# A nanobody against a DUF5605 domain

Our target is a DUF5605 domain-containing protein from Actinomycetes: MPDGRIDPLPSDWDAPWGGSGGVQLVYFGFNRPRFRTIVRDPADEWIVDVVDTWGMTVTRVPGVFSGSFRVELPARQFMAIRLTKVLS

Our starting nanobody is: QVQLQESGGGLVQAGGSLRLSCAASGTISRFDTVGWYRQAPGKERELVAGIFIGDEINYADSVKSRFTISRDNAKNTVYLQMNSLKPEDTAVYYCAAMRLLGDLATYWGQGTQVTVSS

Predicted structure:
Amino acid sequence: MPDGRIDPLPSDWDAPWGGSGGVQLVYFGFNRPRFRTIVRDPADEWIVDVVDTWGMTVTRVPGVFSGSFRVELPARQFMAIRLTKVLS
Amino acid sequence: QVQLQESGGGLVQAGGSLRLSCAASGTISRFDTVGWYRQAPGKERELVAGIFIGDEINYADSVKSRFTISRDNAKNTVYLQMNSLKPEDTAVYYCAAMRLLGDLATYWGQGTQVTVSS
């Protein structure tokens, strides 16, 4: 595992693969999730990107998210969610 | 600025072998995914082989067992060993990479032509 790996949060039943400077990545590998519910400190705000590592594409989920939020996924393998903390 | 440059393409007879190289101007180990893609004329670009997050290696079904992807971090290079080549493998081959944990970035090489004659 490359540097930057972080431990899973209680709400992340899939292991996150890393974080750096307010960025977190949750990678699903061979799983084909239809969604994931992300739970973070409600004081923090996040920008969410859905990453297709097979297709090398990134899709921004519109809006800014906090607390508990649901991220829709296309039920494909090798997907990731990238969370970027909004810094104030 | 990271740049990717492919080399090693060319003309080869069916059944032959080629080894493609992808040299990166930045540190290749800092990419979270690296892979080889190909595009034949009139067709969509498709994944051939990739080293995914966690060093997981995956191949397109059409090349499985014939192609091998590898990475040499000391040389900052990604390779594609292509054996038992078929005319259907004729395409421009592209190297691509994503950085996901730092600043989000996707990089594509310029491409190298592979032509397999019958």

Residues are numbered sequentially along each chain, without an antibody numbering scheme. Every structure and outcome here is a computer prediction, and none is measured.

The site spans target strands bearing Leu25, Tyr27, Val51, Met56 and Arg82, and loops bearing Phe30, Thr53, Trp54 and Phe78. The nanobody's CDR2 meets the aromatic residues, CDR3 lies across the strands, and the framework reaches Trp54 and Met56. Mutations are always in the binder, and the residues they touch are always the target's.

## The strands and their edges

We begin with T106I, at a CDR3 threonine that only grazes the target's Met56. The mutation is predicted to improve binding, and we keep it. Isoleucine rests against Met56 and Thr57, probably because trading a hydroxyl for more hydrocarbon suits the greasy methionine.

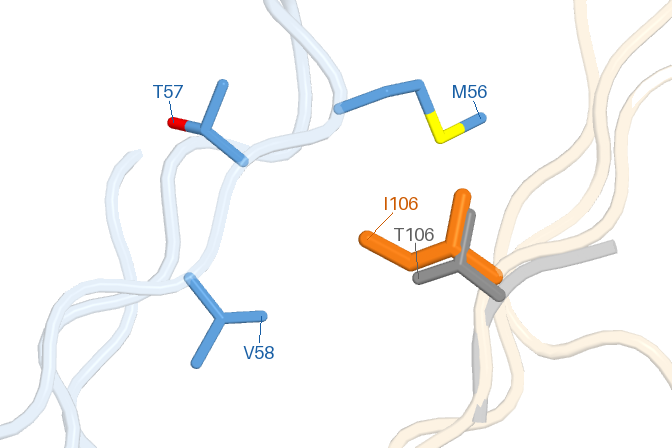
T106I beside target Met56, Thr57 and Val58, with the old side chain gray, the new one orange and the target's residues blue. In every panel, a dashed line is a polar contact in that particular model; the text counts only contacts that most of the models share.

Next is L101Q, where the CDR3 leucine brushes Gly19, Val23 and Leu25. Compared with the best design so far, predicted affinity is about the same, so leucine stays. Glutamine finds no lasting contact, suggesting that those light touches contribute little.

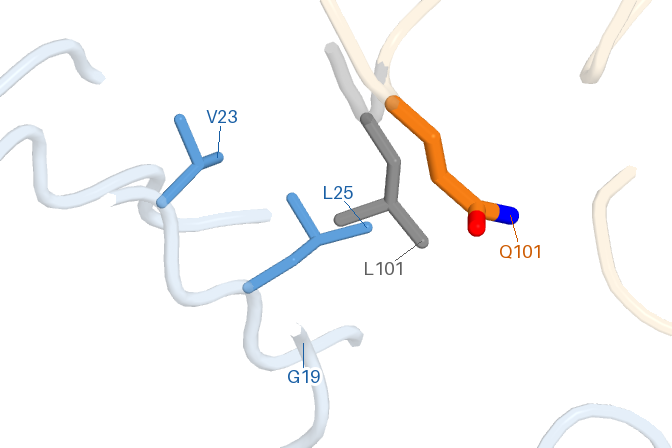
L101Q with target Gly19, Val23 and Leu25.

Now we combine G35D, I53S and D103P. The binder's Gly35 skims Met56, Ile53 leans on Tyr27, and Asp103 skims Arg82. Modelled binding weakens sharply, and we drop the set. The model cannot place this variant reliably. A charge beside Met56, lost packing or a stiffened CDR3 could each be responsible.

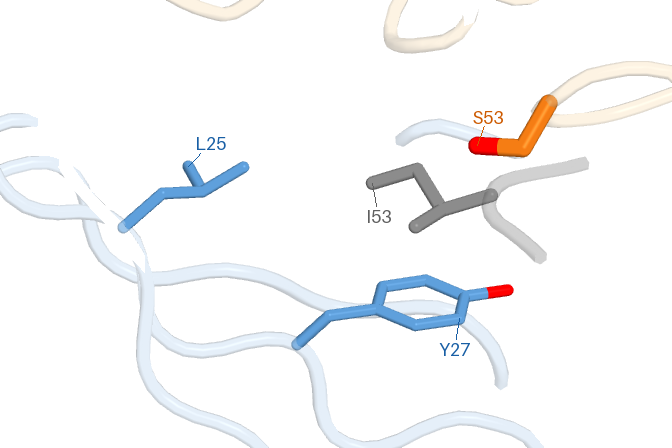
I53S near target Leu25 and Tyr27, with the variant laid onto the earlier design's pose.

I106R replaces the isoleucine lying against Met56 and Thr57. It makes the binder less sticky in the prediction, so isoleucine remains. Arginine still touches Met56 and hydrogen-bonds to its backbone, but loses Thr57, while binder Phe52 loses Phe78. The new bond apparently cannot make up for the packing.

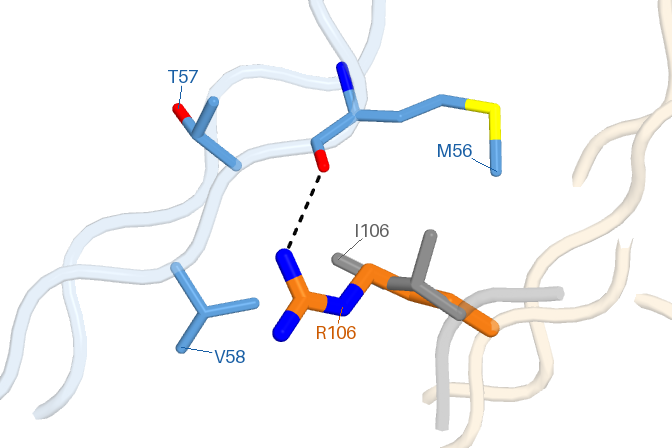
I106R with target Met56, Thr57 and Val58.

A96Y changes a CDR3 alanine that sits against Met56. Predicted affinity declines steeply, and we keep alanine. No dependable pose emerges; most likely the ring has no room.

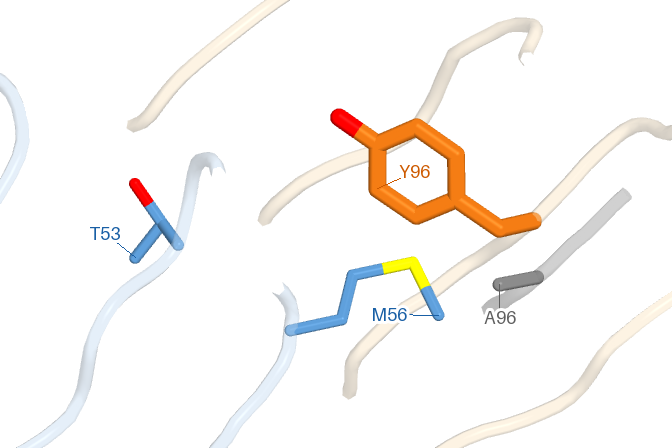
A96Y with target Thr53 and Met56.

The next round joins I53L, A96W, A97M and G102D. Binder Ile53 contacts Tyr27, Ala96 contacts Met56, Ala97 grazes it, and the Gly102 backbone hydrogen-bonds to Arg82. The modelled interaction is badly undermined, and the set is discarded. None of the new residues makes more than a glancing contact, and binder Tyr37 and Met98 lose their holds on Trp54 and on Val51 and Met56, respectively. Bulk at 96 is a plausible but unisolated cause.

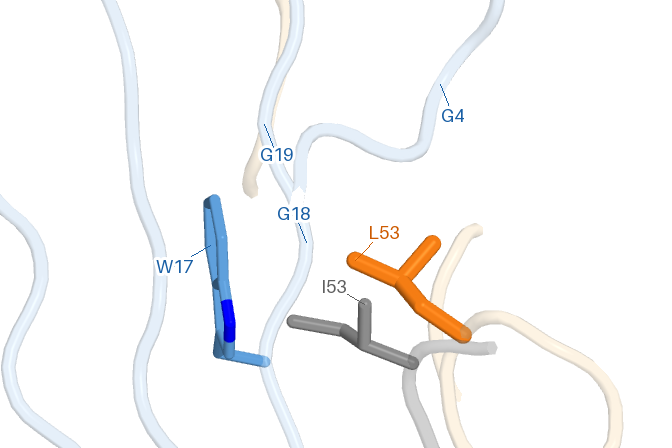
I53L near target Gly4, Trp17, Gly18 and Gly19, with the old binder laid onto the new pose.

## The aromatic patch and Arg82

F52V alters the CDR2 phenylalanine nestled against Thr53, Trp54 and Phe78. Binding is predicted to suffer, so the ring stays. Valine reaches only Phe78, and binder Trp108 loses Met56. A short side chain seems unable to span this patch.

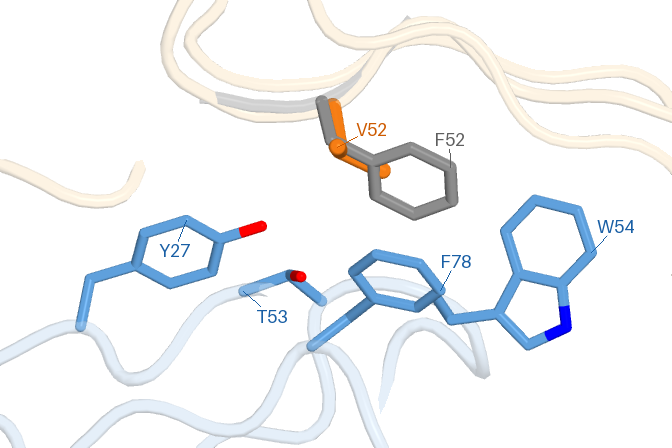
F52V with target Tyr27, Thr53, Trp54 and Phe78.

We then take E56D, Y59K, A96R and I106L together. Binder Glu56 brushes Tyr27, Phe30 and Phe78, Tyr59 brushes Trp54, and Ala96 and Ile106 rest on Met56. This variant shows a loss of predicted affinity and goes no further. Aspartate hydrogen-bonds to Tyr27 and contacts Phe30, but Leu106 hardly reaches Met56, and binder Tyr37 loses its bond to Trp54. Disruption around Met56 may outweigh the gains.

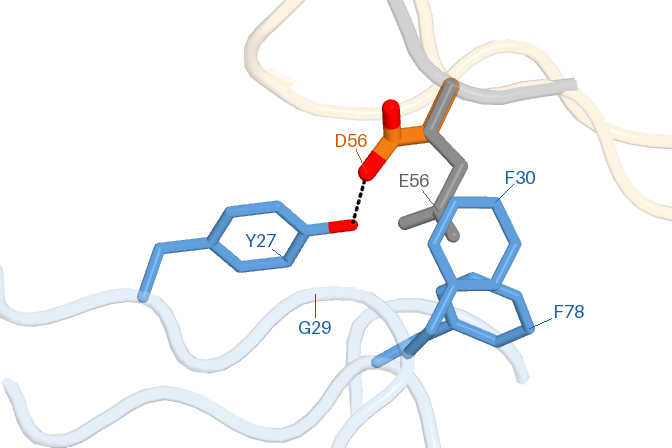
E56D with target Tyr27, Gly29, Phe30 and Phe78, the old binder laid onto the new pose.

G102I replaces the glycine whose backbone bonds to Arg82. Predicted binding improves, and we carry the mutation forward. Yet the bond disappears, isoleucine only skims Arg82, and the target's Val58 trades binder Leu104 for Ile106. These contacts do not explain the gain.

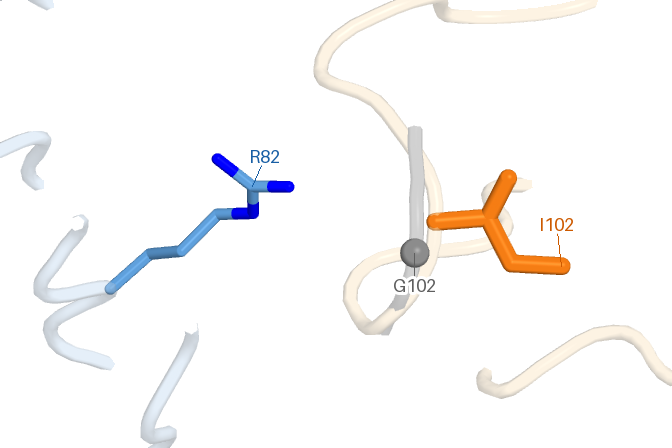
G102I beside target Arg82.

N58V changes a CDR2 asparagine lying against Phe30 and Phe78. The modelled binder is about as sticky as before, so the best design so far stands. Valine contacts Trp54 and Phe78, and binder Tyr37 gains a bond to the Thr53 backbone. It looks like an even trade.

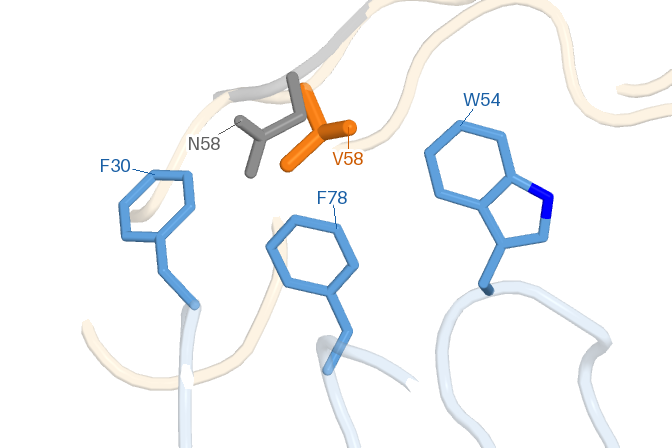
N58V with target Phe30, Trp54 and Phe78.

Now N58V comes with T33V, G54L and E56Q. Binder Thr33 grazes Thr53 and Met56, Gly54 grazes Trp17, Glu56 here hydrogen-bonds to Tyr27, and Asn58 touches Phe30 and Phe78. Predicted affinity improves, and all four are kept. Val33 settles onto Thr53 and Met56, and Leu54 reaches Pro16. Gln56 keeps the hydrogen bond while lying against Tyr27, Phe30 and Phe78. Broader uncharged contact probably helps, although we cannot credit any single mutation.

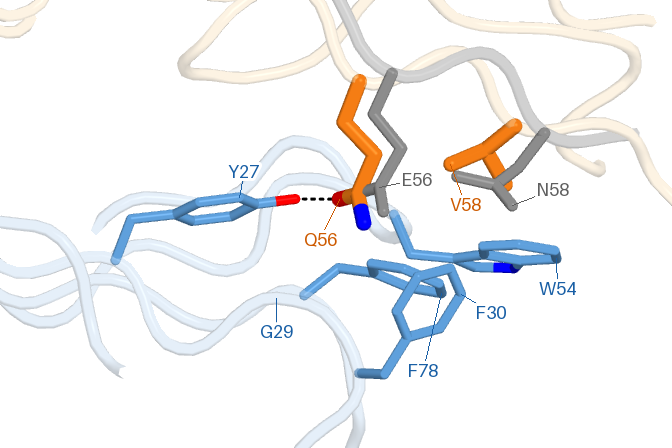
E56Q and N58V with target Tyr27, Gly29, Phe30, Trp54 and Phe78.

Consider I53G, Y59L, A96M and L104V. Binder Ile53 rests on Tyr27, Tyr59 skims Trp54, Ala96 meets Met56, and Leu104 meets Asp49 and Arg82. The computed interaction is severely weakened, and we leave these behind. There is no trustworthy pose to read, though crowding at 96 and lost packing at 53 and 104 are candidates.

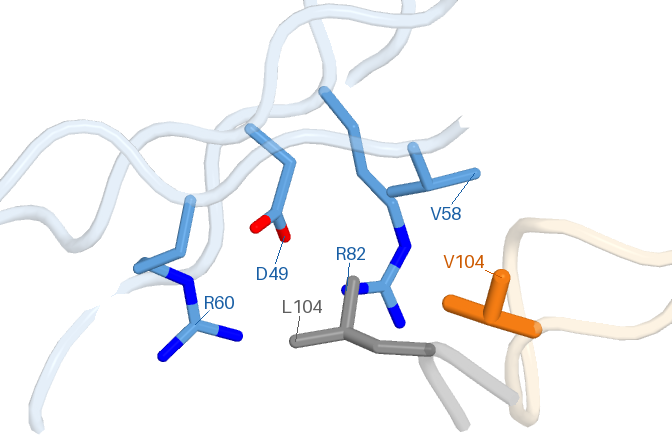
L104V with target Asp49, Val58, Arg60 and Arg82.

F52N returns to the ring that spans Thr53, Trp54 and Phe78. It is predicted to impair binding greatly, so phenylalanine stays. Asparagine hydrogen-bonds to Tyr27 but gives up all three contacts, and binder Tyr37 loses its bond to Thr53. One polar link seems a poor substitute for a broad nonpolar face.

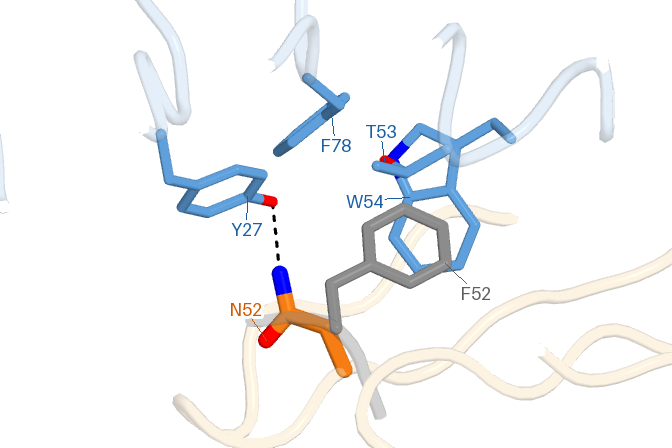
F52N with target Tyr27, Thr53, Trp54 and Phe78.

F52Y, I53V, I102L and D103E are all conservative swaps. Binder Phe52 covers that same patch, Ile53 meets Tyr27, and Ile102 and Asp103 brush Arg82. Against the best design so far, predicted affinity falls, and none is adopted. Tyr52 and Val53 retain their partners, while Leu102 grazes Ser20 instead. The contacts offer no clear cause.

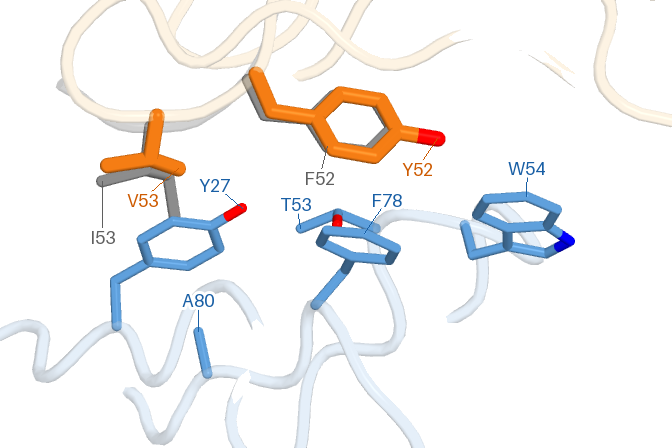
F52Y and I53V with target Tyr27, Thr53, Trp54, Phe78 and Ala80.

## The rim and the N-terminal loop

We turn to D32N, L101G and A105G. Asp32, in CDR1, skims Leu25, Leu101 now rests on Gly19 and Leu25, and Ala105 has no stable partner. Modelled binding improves, and we keep all three. Asn32 lies against Arg5 and hydrogen-bonds to the Ile6 backbone, the Gly101 backbone bonds to Arg82, and binder Ile53 and Leu54 reach Pro8. Engaging the target's N-terminal loop may explain the gain, but the mutations' shares are unknown.

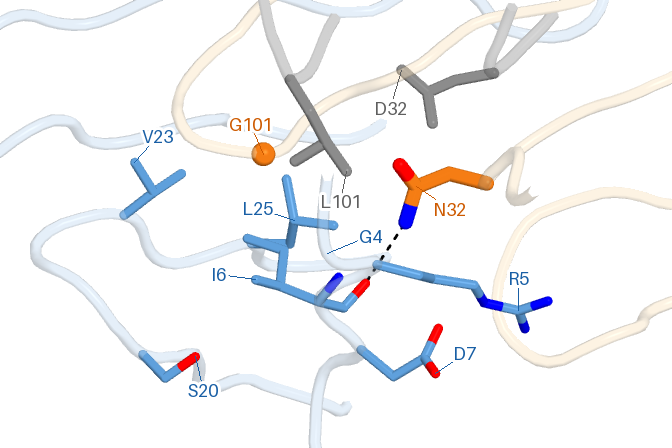
L101G and D32N with target Gly4, Arg5, Ile6, Asp7, Ser20, Val23 and Leu25.

F31L changes a CDR1 residue whose backbone hydrogen-bonds to Arg5. Predicted affinity holds steady, so phenylalanine remains. Leucine merely brushes Arg5, suggesting that neither the ring nor that bond is essential.

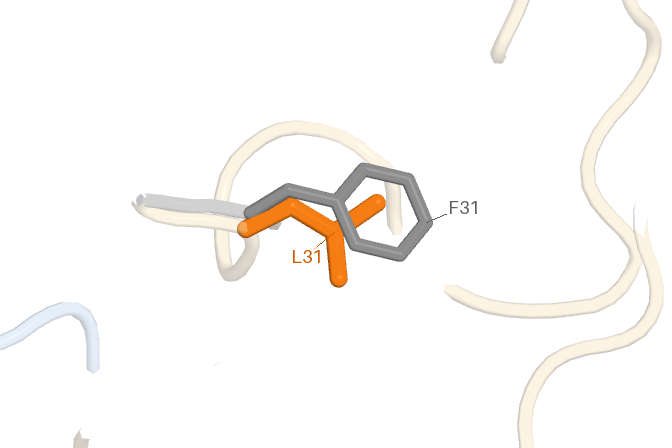
F31L, with no target residue close enough to be drawn.

## The whole interface

The best design overall carries D32N, T33V, G54L, E56Q, N58V, L101G, G102I, A105G and T106I, and is predicted to bind far better than the start: QVQLQESGGGLVQAGGSLRLSCAASGTISRFNVVGWYRQAPGKERELVAGIFILDQIVYADSVKSRFTISRDNAKNTVYLQMNSLKPEDTAVYYCAAMRLGIDLGIYWGQGTQVTVSS

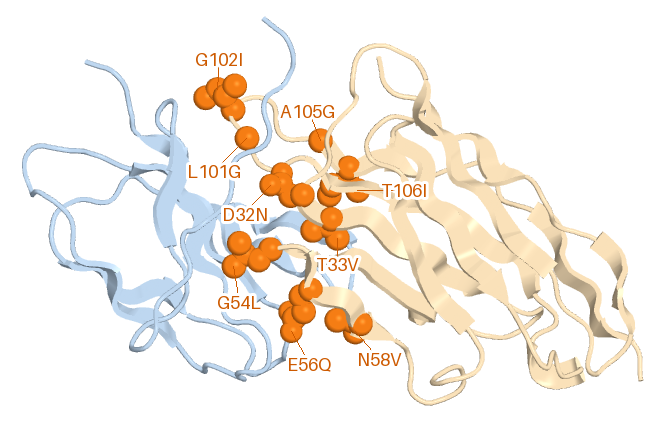
The final complex, with the target pale blue, the binder pale orange and side chains that differ from the start as orange spheres.

So what does this target want? The predictions favor nonpolar cover for its Met56, from binder Met98, Trp108 and an isoleucine at 106, with a small alanine at 96. They favor phenylalanine at 52 across the target's Thr53, Trp54 and Phe78, and Ile53 and Gln56 against its Tyr27. Binder Tyr37 bonds to the target backbone, and Leu100 and Leu104 lie against Arg82.

Isoleucine is preferred to glycine at binder position 102, for unclear reasons. At the rim, the favored design has Asn32 bonding to the target's N-terminal loop, while binder Asp55 and Arg99 form salt bridges with its Arg5 and Asp3.

The predictions argue against bulk at 96, arginine at 106 and smaller side chains at 52. At both 52 and 106, a new hydrogen bond does not appear to repay lost packing.